# Tuning a nanobody against a Flavobacteriales HPt domain

The target was an HPt domain-containing protein from Flavobacteriales, possibly one domain of it: MVKTTYKHIDLNSLRENTFGNIPIEREIMHLFIDMVEDYIAILDKELPNKNWQELYDATHKIKPNVSMFGIYSLESIIVELENSFRNEENLERIEETAYVVLCAFKEIKEEVQLELNSMQNE

The starting binder was a nanobody (VHH): QWQLVESGGGLVQAGGSLRLSCTASGFTSSNLPWGWYRQTAGNEREWVAFIAFFDMIVYADSVKGRFTISRDNAKNTVYLQMNSLKPEDTAVYYCATRLATPGAPISWGQGTPVTVSS

Backbone model:
Amino acid sequence: MVKTTYKHIDLNSLRENTFGNIPIEREIMHLFIDMVEDYIAILDKELPNKNWQELYDATHKIKPNVSMFGIYSLESIIVELENSFRNEENLERIEETAYVVLCAFKEIKEEVQLELNSMQNE
Amino acid sequence: QWQLVESGGGLVQAGGSLRLSCTASGFTSSNLPWGWYRQTAGNEREWVAFIAFFDMIVYADSVKGRFTISRDNAKNTVYLQMNSLKPEDTAVYYCATRLATPGAPISWGQGTPVTVSS
């Protein structure tokens, strides 16, 4: 069953941001999956080591893609997490916030992969 | 009024290079998505290169490694550097963008012809 609604990504927003061009959308999805994998790996590795600068840089890099993929539910929490890493603030809950974001990106990766598979299989 | 103007097309021998420019007038192009497309006679326009807002860049497989898209916000201009050109790259090249206003249509330039001779 083909569905146009996902928990996290907004296909209408993605289509609008890619000019309704399926080949562009496909390439951006592939690149985004790679970025998400890298981000998850950085969170897993660097959060226990408290490498705040590396965590900030990775969060800052992926943040614009939240808007591109219409992931509006993460917009404020990703900004909060970015600021916490940059300023070393809210440390008492920074791991909880990062875990919520990490779990969301794992689900987002699955949604994008499902959409990519759907485009290849019709 | 706003418009997109392509330039830099022409005749070049295979293996050569060209740099296309697309300049926006009448609006600010910072952080807008831009695309380069090309069209041969009797065919639909095909995507070549795309730069998303926040500068995520993707290319069509046929041009990866040979073409580079870039942006100069101070000049309100997007470029396509085309290297190692092949006769198959012969086409009219168009730039396109879309304003951030929801539902805005895609704005196209007039096109700049590129001919790559063997």
């Amino acid at each position: 069953m083909v569905k146009t609604t996902y928990k996290h990504i907004d296909l209408n927003s993605l289509r609008e941001n890619t000019f309704g061009n399926i080949p562009i959308e496909r390439e951006i999805m592939h690149l985004f999956i790679d970025m998400v994998e890298d981000y998850i790996a950085i969170l897993d590795k660097e959060l226990p080591n408290k490498n705040w600068q590396e965590l900030y840089d990775a969060t800052h890099k992926i943040k614009p893609n939240v808007s591109m993929f219409g992931i509006y539910s993460l917009e404020s929490i990703i900004v909060e997490l970015e600021n916490s890493f940059r300023n070393e603030e809210n440390l008492e809950r920074i791991e909880e916030t990062a875990y919520v974001v990490l779990c969301a990106f794992k689900e987002i990766k699955e949604e994008v992969q499902l959409e990519l598979n759907s485009m290849q299989n019709e | 009024q706003w418009q997109l103007v392509e330039s830099g097309g022409g005749l070049v021998q295979a293996g050569g290079s060209l740099r296309l420019s697309c300049t926006a007038s009448g609006f600010t192009s910072s952080n807008l998505p831009w695309g380069w497309y090309r069209q041969t006679a009797g065919n639909e326009r095909e995507w070549v290169a795309f730069i998303a807002f926040f500068d995520m860049i993707v290319y069509a497989d046929s041009v990866k490694g040979r073409f580079t898209i870039s942006r100069d916000n101070a000049k309100n201009t997007v470029y396509l550097q085309m290297n190692s050109l092949k006769p198959e790259d012969t086409a009219v090249y168009y730039c396109a963008t879309r304003l951030a206003t929801p539902g805005a249509p895609i704005s196209w330039g007039q096109g700049t012809p590129v001919t790559v001779s063997s």

Residues are numbered sequentially along each chain, not by an antibody scheme. Nothing was measured in a lab: every structure and every effect described here came from computational prediction.

The site was mostly helical. Target Ile24, Ile28, Leu31, Pro64 and Met68 offered a hydrophobic surface, which the binder covered with CDR2 residues including Phe50, Phe54, Met56 and Val58. Target Phe19, in a loop, lay against binder Pro33, Phe50, Arg98 and Ile106. Polar partners included target Glu16, which met CDR3, and target Glu27, which formed a salt bridge with framework Lys64.

Each variant made one replacement in the working design, meaning the best design up to that point.

## 1. Thr101 to Ser

Replacing Thr101 in CDR3 with Ser left computed binding about the same. Serine keeps threonine's hydroxyl and drops its methyl, but neither residue made lasting contact with the target. A backbone hydrogen bond from binder Gly103 to target Glu16 disappeared at no evident cost. Thr101 stayed.

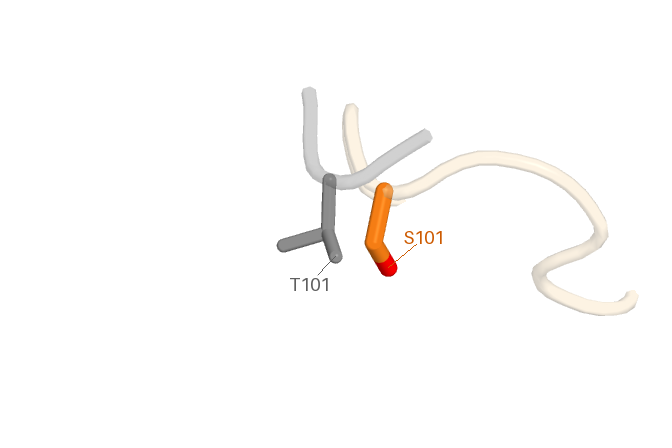
Thr101 to Ser, with the old side chain gray and the new one orange; target residues are blue in close-ups, but none is near enough to draw here. The close-ups each come from a single predicted structure, whose polar contacts are dashed; a bond that most other predictions lack is treated as absent in the text.

## 2. Thr101 to Val

Changing the same Thr101 to Val gave a variant that ranked level with the working design. Valine swaps the hydroxyl for a methyl, and it too found no steady partner on the target. The Gly103 hydrogen bond was again lost, and the replacement was not kept.

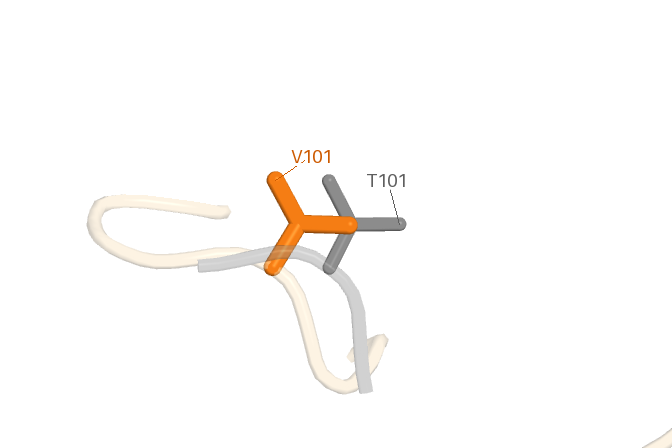
Thr101 to Val, with no target residue close enough to draw.

## 3. Val58 to Lys

With Val58 in CDR2 changed to Lys, the design was expected to be a far weaker binder. Valine had rested against target Glu27 and Ile28, whereas the variant could not be placed on the target with confidence. Lysine might seem a natural partner for Glu27, but a long, charged chain probably suited the hydrophobic surface at Ile28 poorly. Val58 was retained.

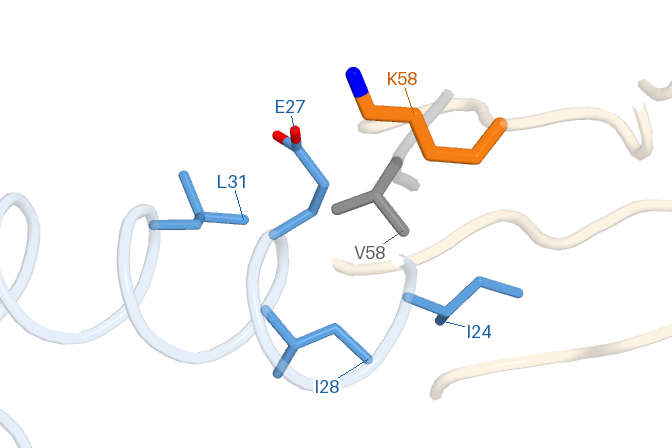
Val58 to Lys, shown with target Ile24, Glu27, Ile28 and Leu31.

## 4. Ile106 to Val

Shortening Ile106 in CDR3 to Val left the modelled interaction essentially unchanged. Both branched hydrophobic residues touched target Phe19, suggesting that the extra carbon was dispensable. Binder Arg98 gained a salt bridge with target Glu16, without a net benefit. The working design kept Ile106.

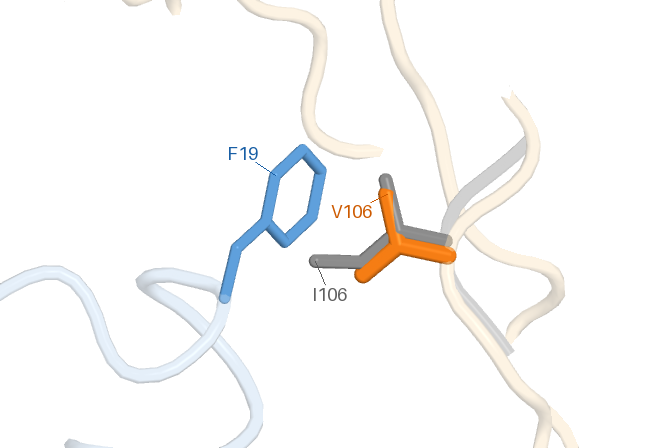
Ile106 to Val beside target Phe19.

## 5. Ile57 to Leu

Ile57 to Leu, in CDR2, performed on a par with the working design in silico. Either isomer only grazed target Leu31, so moving the branch point probably mattered little. Elsewhere, binder Pro33 and Phe50 reached target Asn17, while Phe50 left target Ile28 and the Gly103 hydrogen bond lapsed. The replacement was set aside.

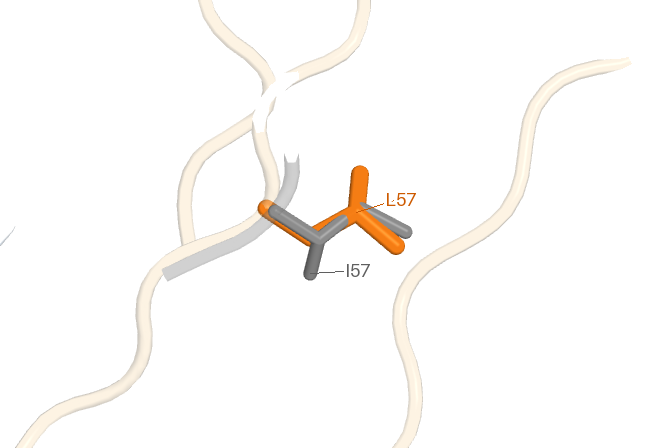
Ile57 to Leu, with no target residue within drawing distance.

## 6. Ala52 to Phe

Enlarging Ala52 in CDR2 to Phe made no appreciable difference to computed binding. Alanine had touched only target Met68, and the ring added target Ile24 and Ile28, while binder Phe54 reached target His60. However, binder Phe50 lost its contact with Ile28, so the new ring may partly have taken over surface that was already covered. Ala52 remained.

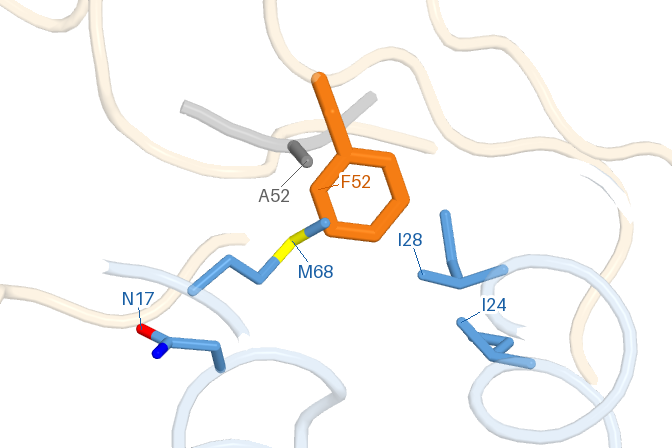
Ala52 to Phe among target Asn17, Ile24, Ile28 and Met68.

## 7. Trp34 to Ile

Trp34 to Ile, in CDR1, outperformed the working design in silico and was carried forward. Tryptophan had made no consistent target contact, and isoleucine merely brushed target Phe19. The hydrogen bond from binder Gly103 to target Glu16 was lost. These contacts did not explain the gain, though the smaller residue may have changed how the neighbouring loops settled.

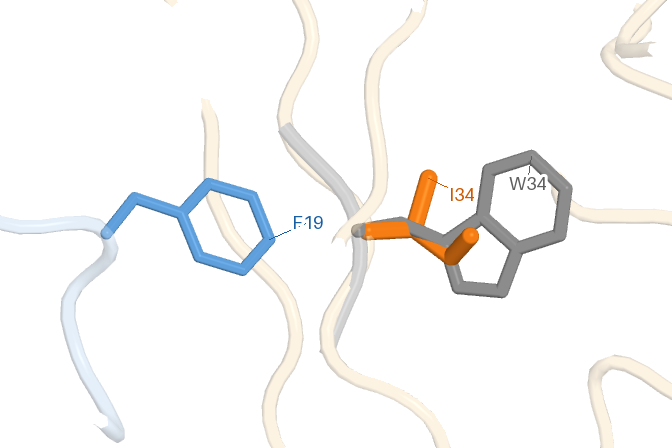
Trp34 to Ile near target Phe19.

## 8. Ala104 to Gly

When Ala104 in CDR3 was changed to Gly, computed binding went down. Neither residue engaged the target steadily, and binder Gly103 even regained its hydrogen bond to target Glu16, so the contacts offered no explanation. Glycine allows more backbone freedom, which may have made the loop harder to hold in shape. Ala104 was kept.

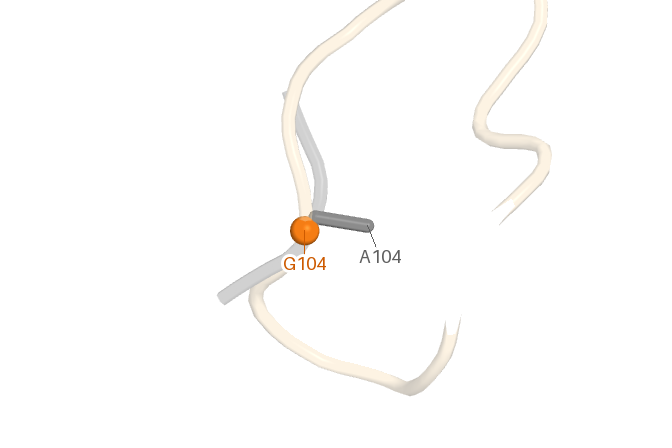
Ala104 to Gly, with no target residue near enough to appear.

## 9. Ile106 to Asn

The modelled interaction became weaker with Ile106 to Asn in CDR3. Isoleucine had leaned on target Phe19, but asparagine held no stable contact. Among other shifts, binder Pro33 also left Phe19, while framework Tyr37 met it. Since valine had been tolerated here, the likely need was a hydrophobic surface against the aromatic ring, which a polar amide supplies poorly. Ile106 stayed.

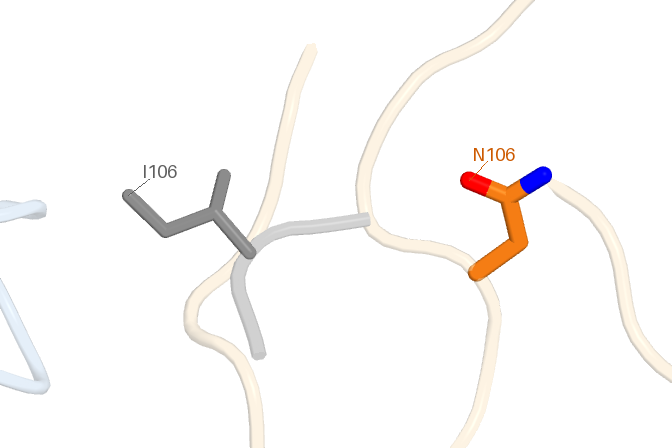
Ile106 to Asn, with the old binder laid onto the new pose and no target residue close enough to draw.

## 10. Arg98 to Lys

Arg98 to Lys, in CDR3, ranked better and joined Ile34 in the working design. By this stage, arginine had a salt bridge with target Glu16 and lay against target Phe19. Lysine kept both and added a hydrogen bond to the Glu16 backbone, while binder Gly103 bonded to Glu16 again. Its smaller charged tip may have fitted this spot more easily than arginine's broad guanidinium group.

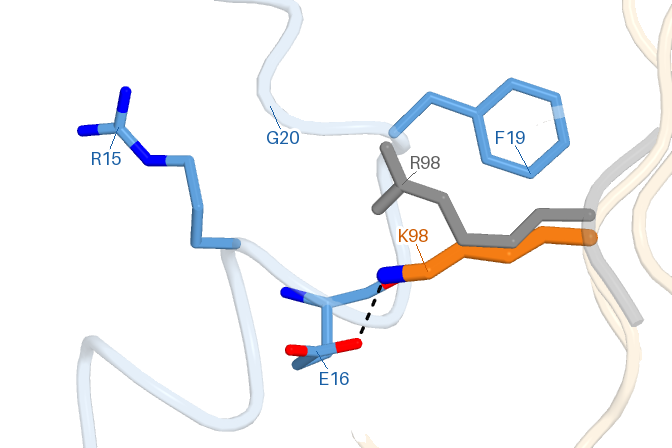
Arg98 to Lys with target Arg15, Glu16, Phe19 and Gly20.

## 11. Pro33 to Phe

Computed binding fell sharply with Pro33 to Phe in CDR1. Proline had touched target Phe19, and phenylalanine extended this to target Asn17 and Met68. Several CDR2 contacts appeared too, although binder Trp47 left target Glu27 and binder Phe53 left Asn17. The added contacts gave little warning of the loss; perhaps the ring crowded Asn17 and covered its polar groups without offering a hydrogen bond. The variant was dropped.

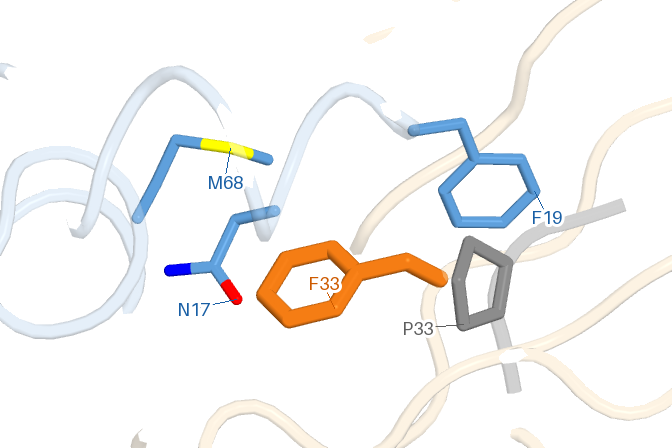
Pro33 to Phe alongside target Asn17, Phe19 and Met68.

## 12. Met56 to Tyr

Met56 to Tyr, in CDR2, underperformed by a wide margin in silico. Methionine had nestled against target Ile28, Leu31 and Asn65. Tyrosine kept the first two contacts and formed a hydrogen bond to Asn65, but binder Val58 shifted from Ile28 to target Ile24, and binder Trp47 and Gly103 each lost a contact. A rigid ring probably disturbed a fit that flexible methionine could accommodate. Met56 was retained.

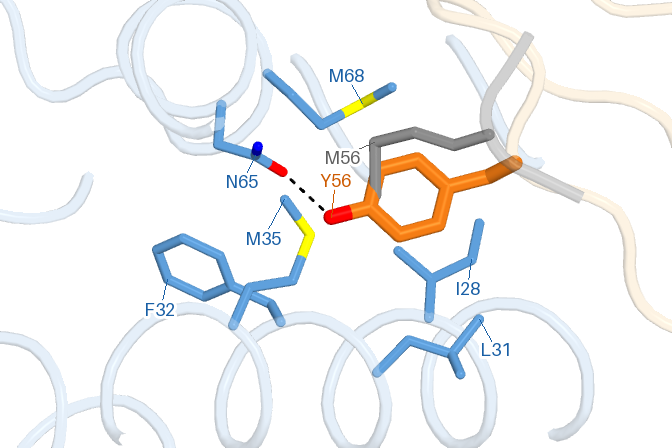
Met56 to Tyr with target Ile28, Leu31, Phe32, Met35, Asn65 and Met68.

## 13. Pro33 to Asn

With Pro33 in CDR1 changed to Asn, the design was expected to be a stronger binder, and it became the working design. Asparagine preserved the contact with target Phe19 and formed hydrogen bonds to both the backbone and side chain of target Asn17. Binder Phe50, Phe54 and Met56 gained contacts with target Ile28, Asn65 and Phe32 respectively, while binder Phe53 left Asn17.

Phenylalanine at this position had also reached Asn17. The contrast suggested that a compact side chain able to pair with its polar groups mattered more than simply touching it.

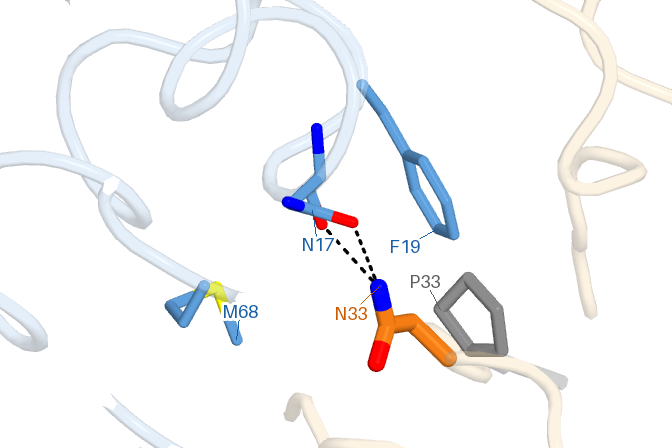
Pro33 to Asn alongside target Asn17, Phe19 and Met68.

## 14. Phe50 to Thr

Phe50 to Thr, in CDR2, ranked far worse. The ring had spanned target Thr18, Phe19, Ile24 and Ile28, and with threonine no reliable arrangement of the complex emerged. A small, partly polar side chain presumably could not fill this largely hydrophobic space. Phe50 stayed.

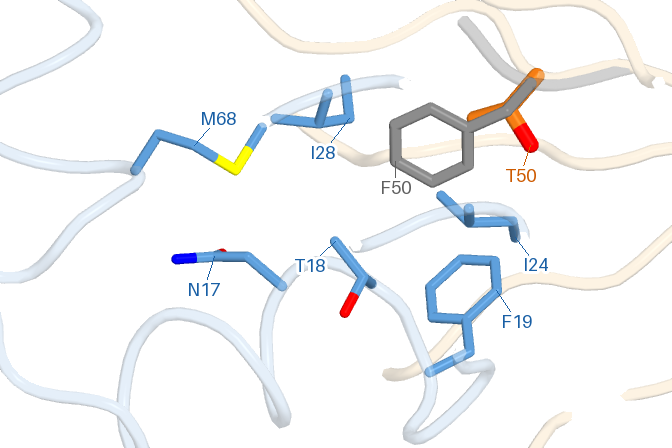
Phe50 to Thr, with the variant laid onto the earlier design's pose, among target Asn17, Thr18, Phe19, Ile24, Ile28 and Met68.

## 15. Phe50 to Leu

Changing Phe50 to Leu made the modelled interaction much weaker. Leucine still met target Phe19 and Ile24 but no longer reached Thr18 or Ile28, and binder Met56 lost target Phe32. Together with the threonine variant, this implied that hydrophobicity alone was insufficient and that the ring's size and shape mattered. The working design was unchanged.

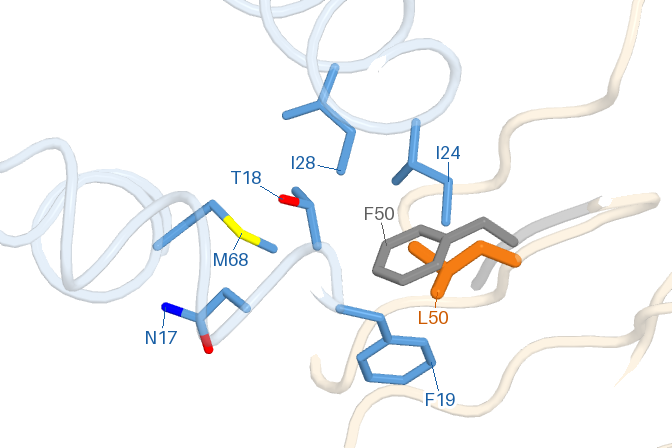
Phe50 to Leu among target Asn17, Thr18, Phe19, Ile24, Ile28 and Met68.

## 16. Pro105 to Lys

Computed binding held roughly steady with Pro105 to Lys in CDR3. Neither residue had a persistent target contact, so the added charge found no partner across the interface. Binder Ala100 came against target Glu16 and Asn17 as the Gly103 hydrogen bond disappeared, suggesting a loop adjustment of little net value. Pro105 remained.

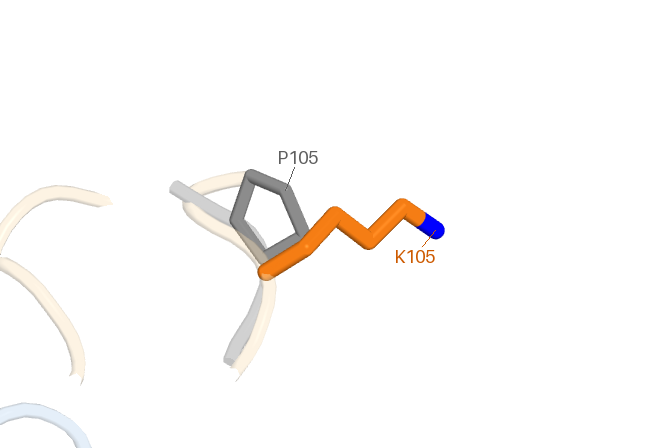
Pro105 to Lys, with no target residue close enough to show.

## 17. Val58 to His

Val58 to His, in CDR2, underperformed heavily in silico and was not kept. Valine had sat against target Glu27 and Ile28, but the histidine variant, like the lysine one, gave no trustworthy placement. Both residues are larger and more polar than valine, so this spot probably favored a compact hydrophobic group, although size and polarity were not tested separately.

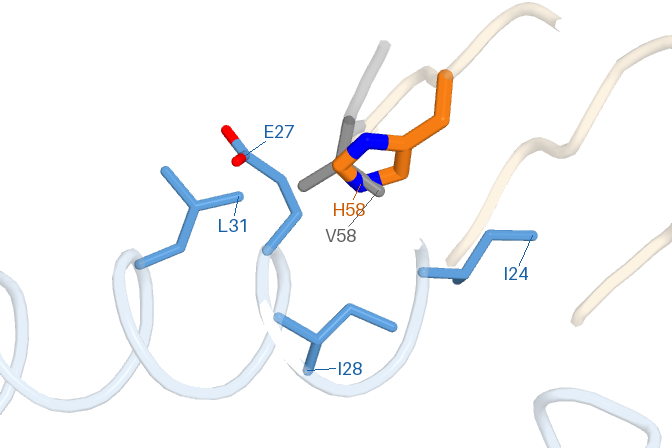
Val58 to His, shown with target Ile24, Glu27, Ile28 and Leu31.

## The final design and what the target wants

The best design combined Trp34 to Ile, Arg98 to Lys and Pro33 to Asn. It ranked far better than the start, and its interface was predicted with confidence.

Final sequence: QWQLVESGGGLVQAGGSLRLSCTASGFTSSNLNIGWYRQTAGNEREWVAFIAFFDMIVYADSVKGRFTISRDNAKNTVYLQMNSLKPEDTAVYYCATKLATPGAPISWGQGTPVTVSS

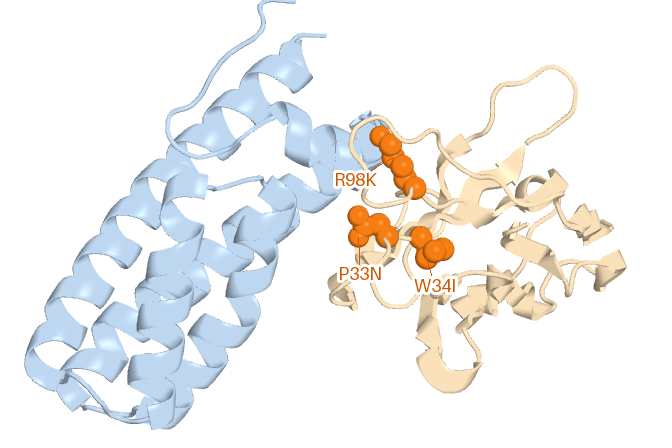
The final complex, with the target pale blue, the binder pale orange and the side chains that differ from the start as orange spheres.

The predictions favored a closely fitted hydrophobic centre over target Ile24, Ile28 and Leu31. On the binder, that meant an aromatic ring at position 50, flexible methionine at 56 and compact valine at 58. Target Phe19 was best served by a hydrophobic residue at binder position 106, where isoleucine and valine did about equally well. Isoleucine was preferred to tryptophan at 34, for reasons the contacts left open.

Beside this centre, the predictions favored matched polar groups: binder Asn33 to form hydrogen bonds with target Asn17, and binder Lys98 to pair with target Glu16. The Gly103 hydrogen bond came and went without tracking the outcomes, and the replacements tried at 52, 57, 101 and 105 brought no clear gain.

The changes to avoid, according to the predictions, were a smaller side chain at 50, bulky rings at 33 or 56, larger polar residues at 58, a polar amide at 106 and glycine at 104.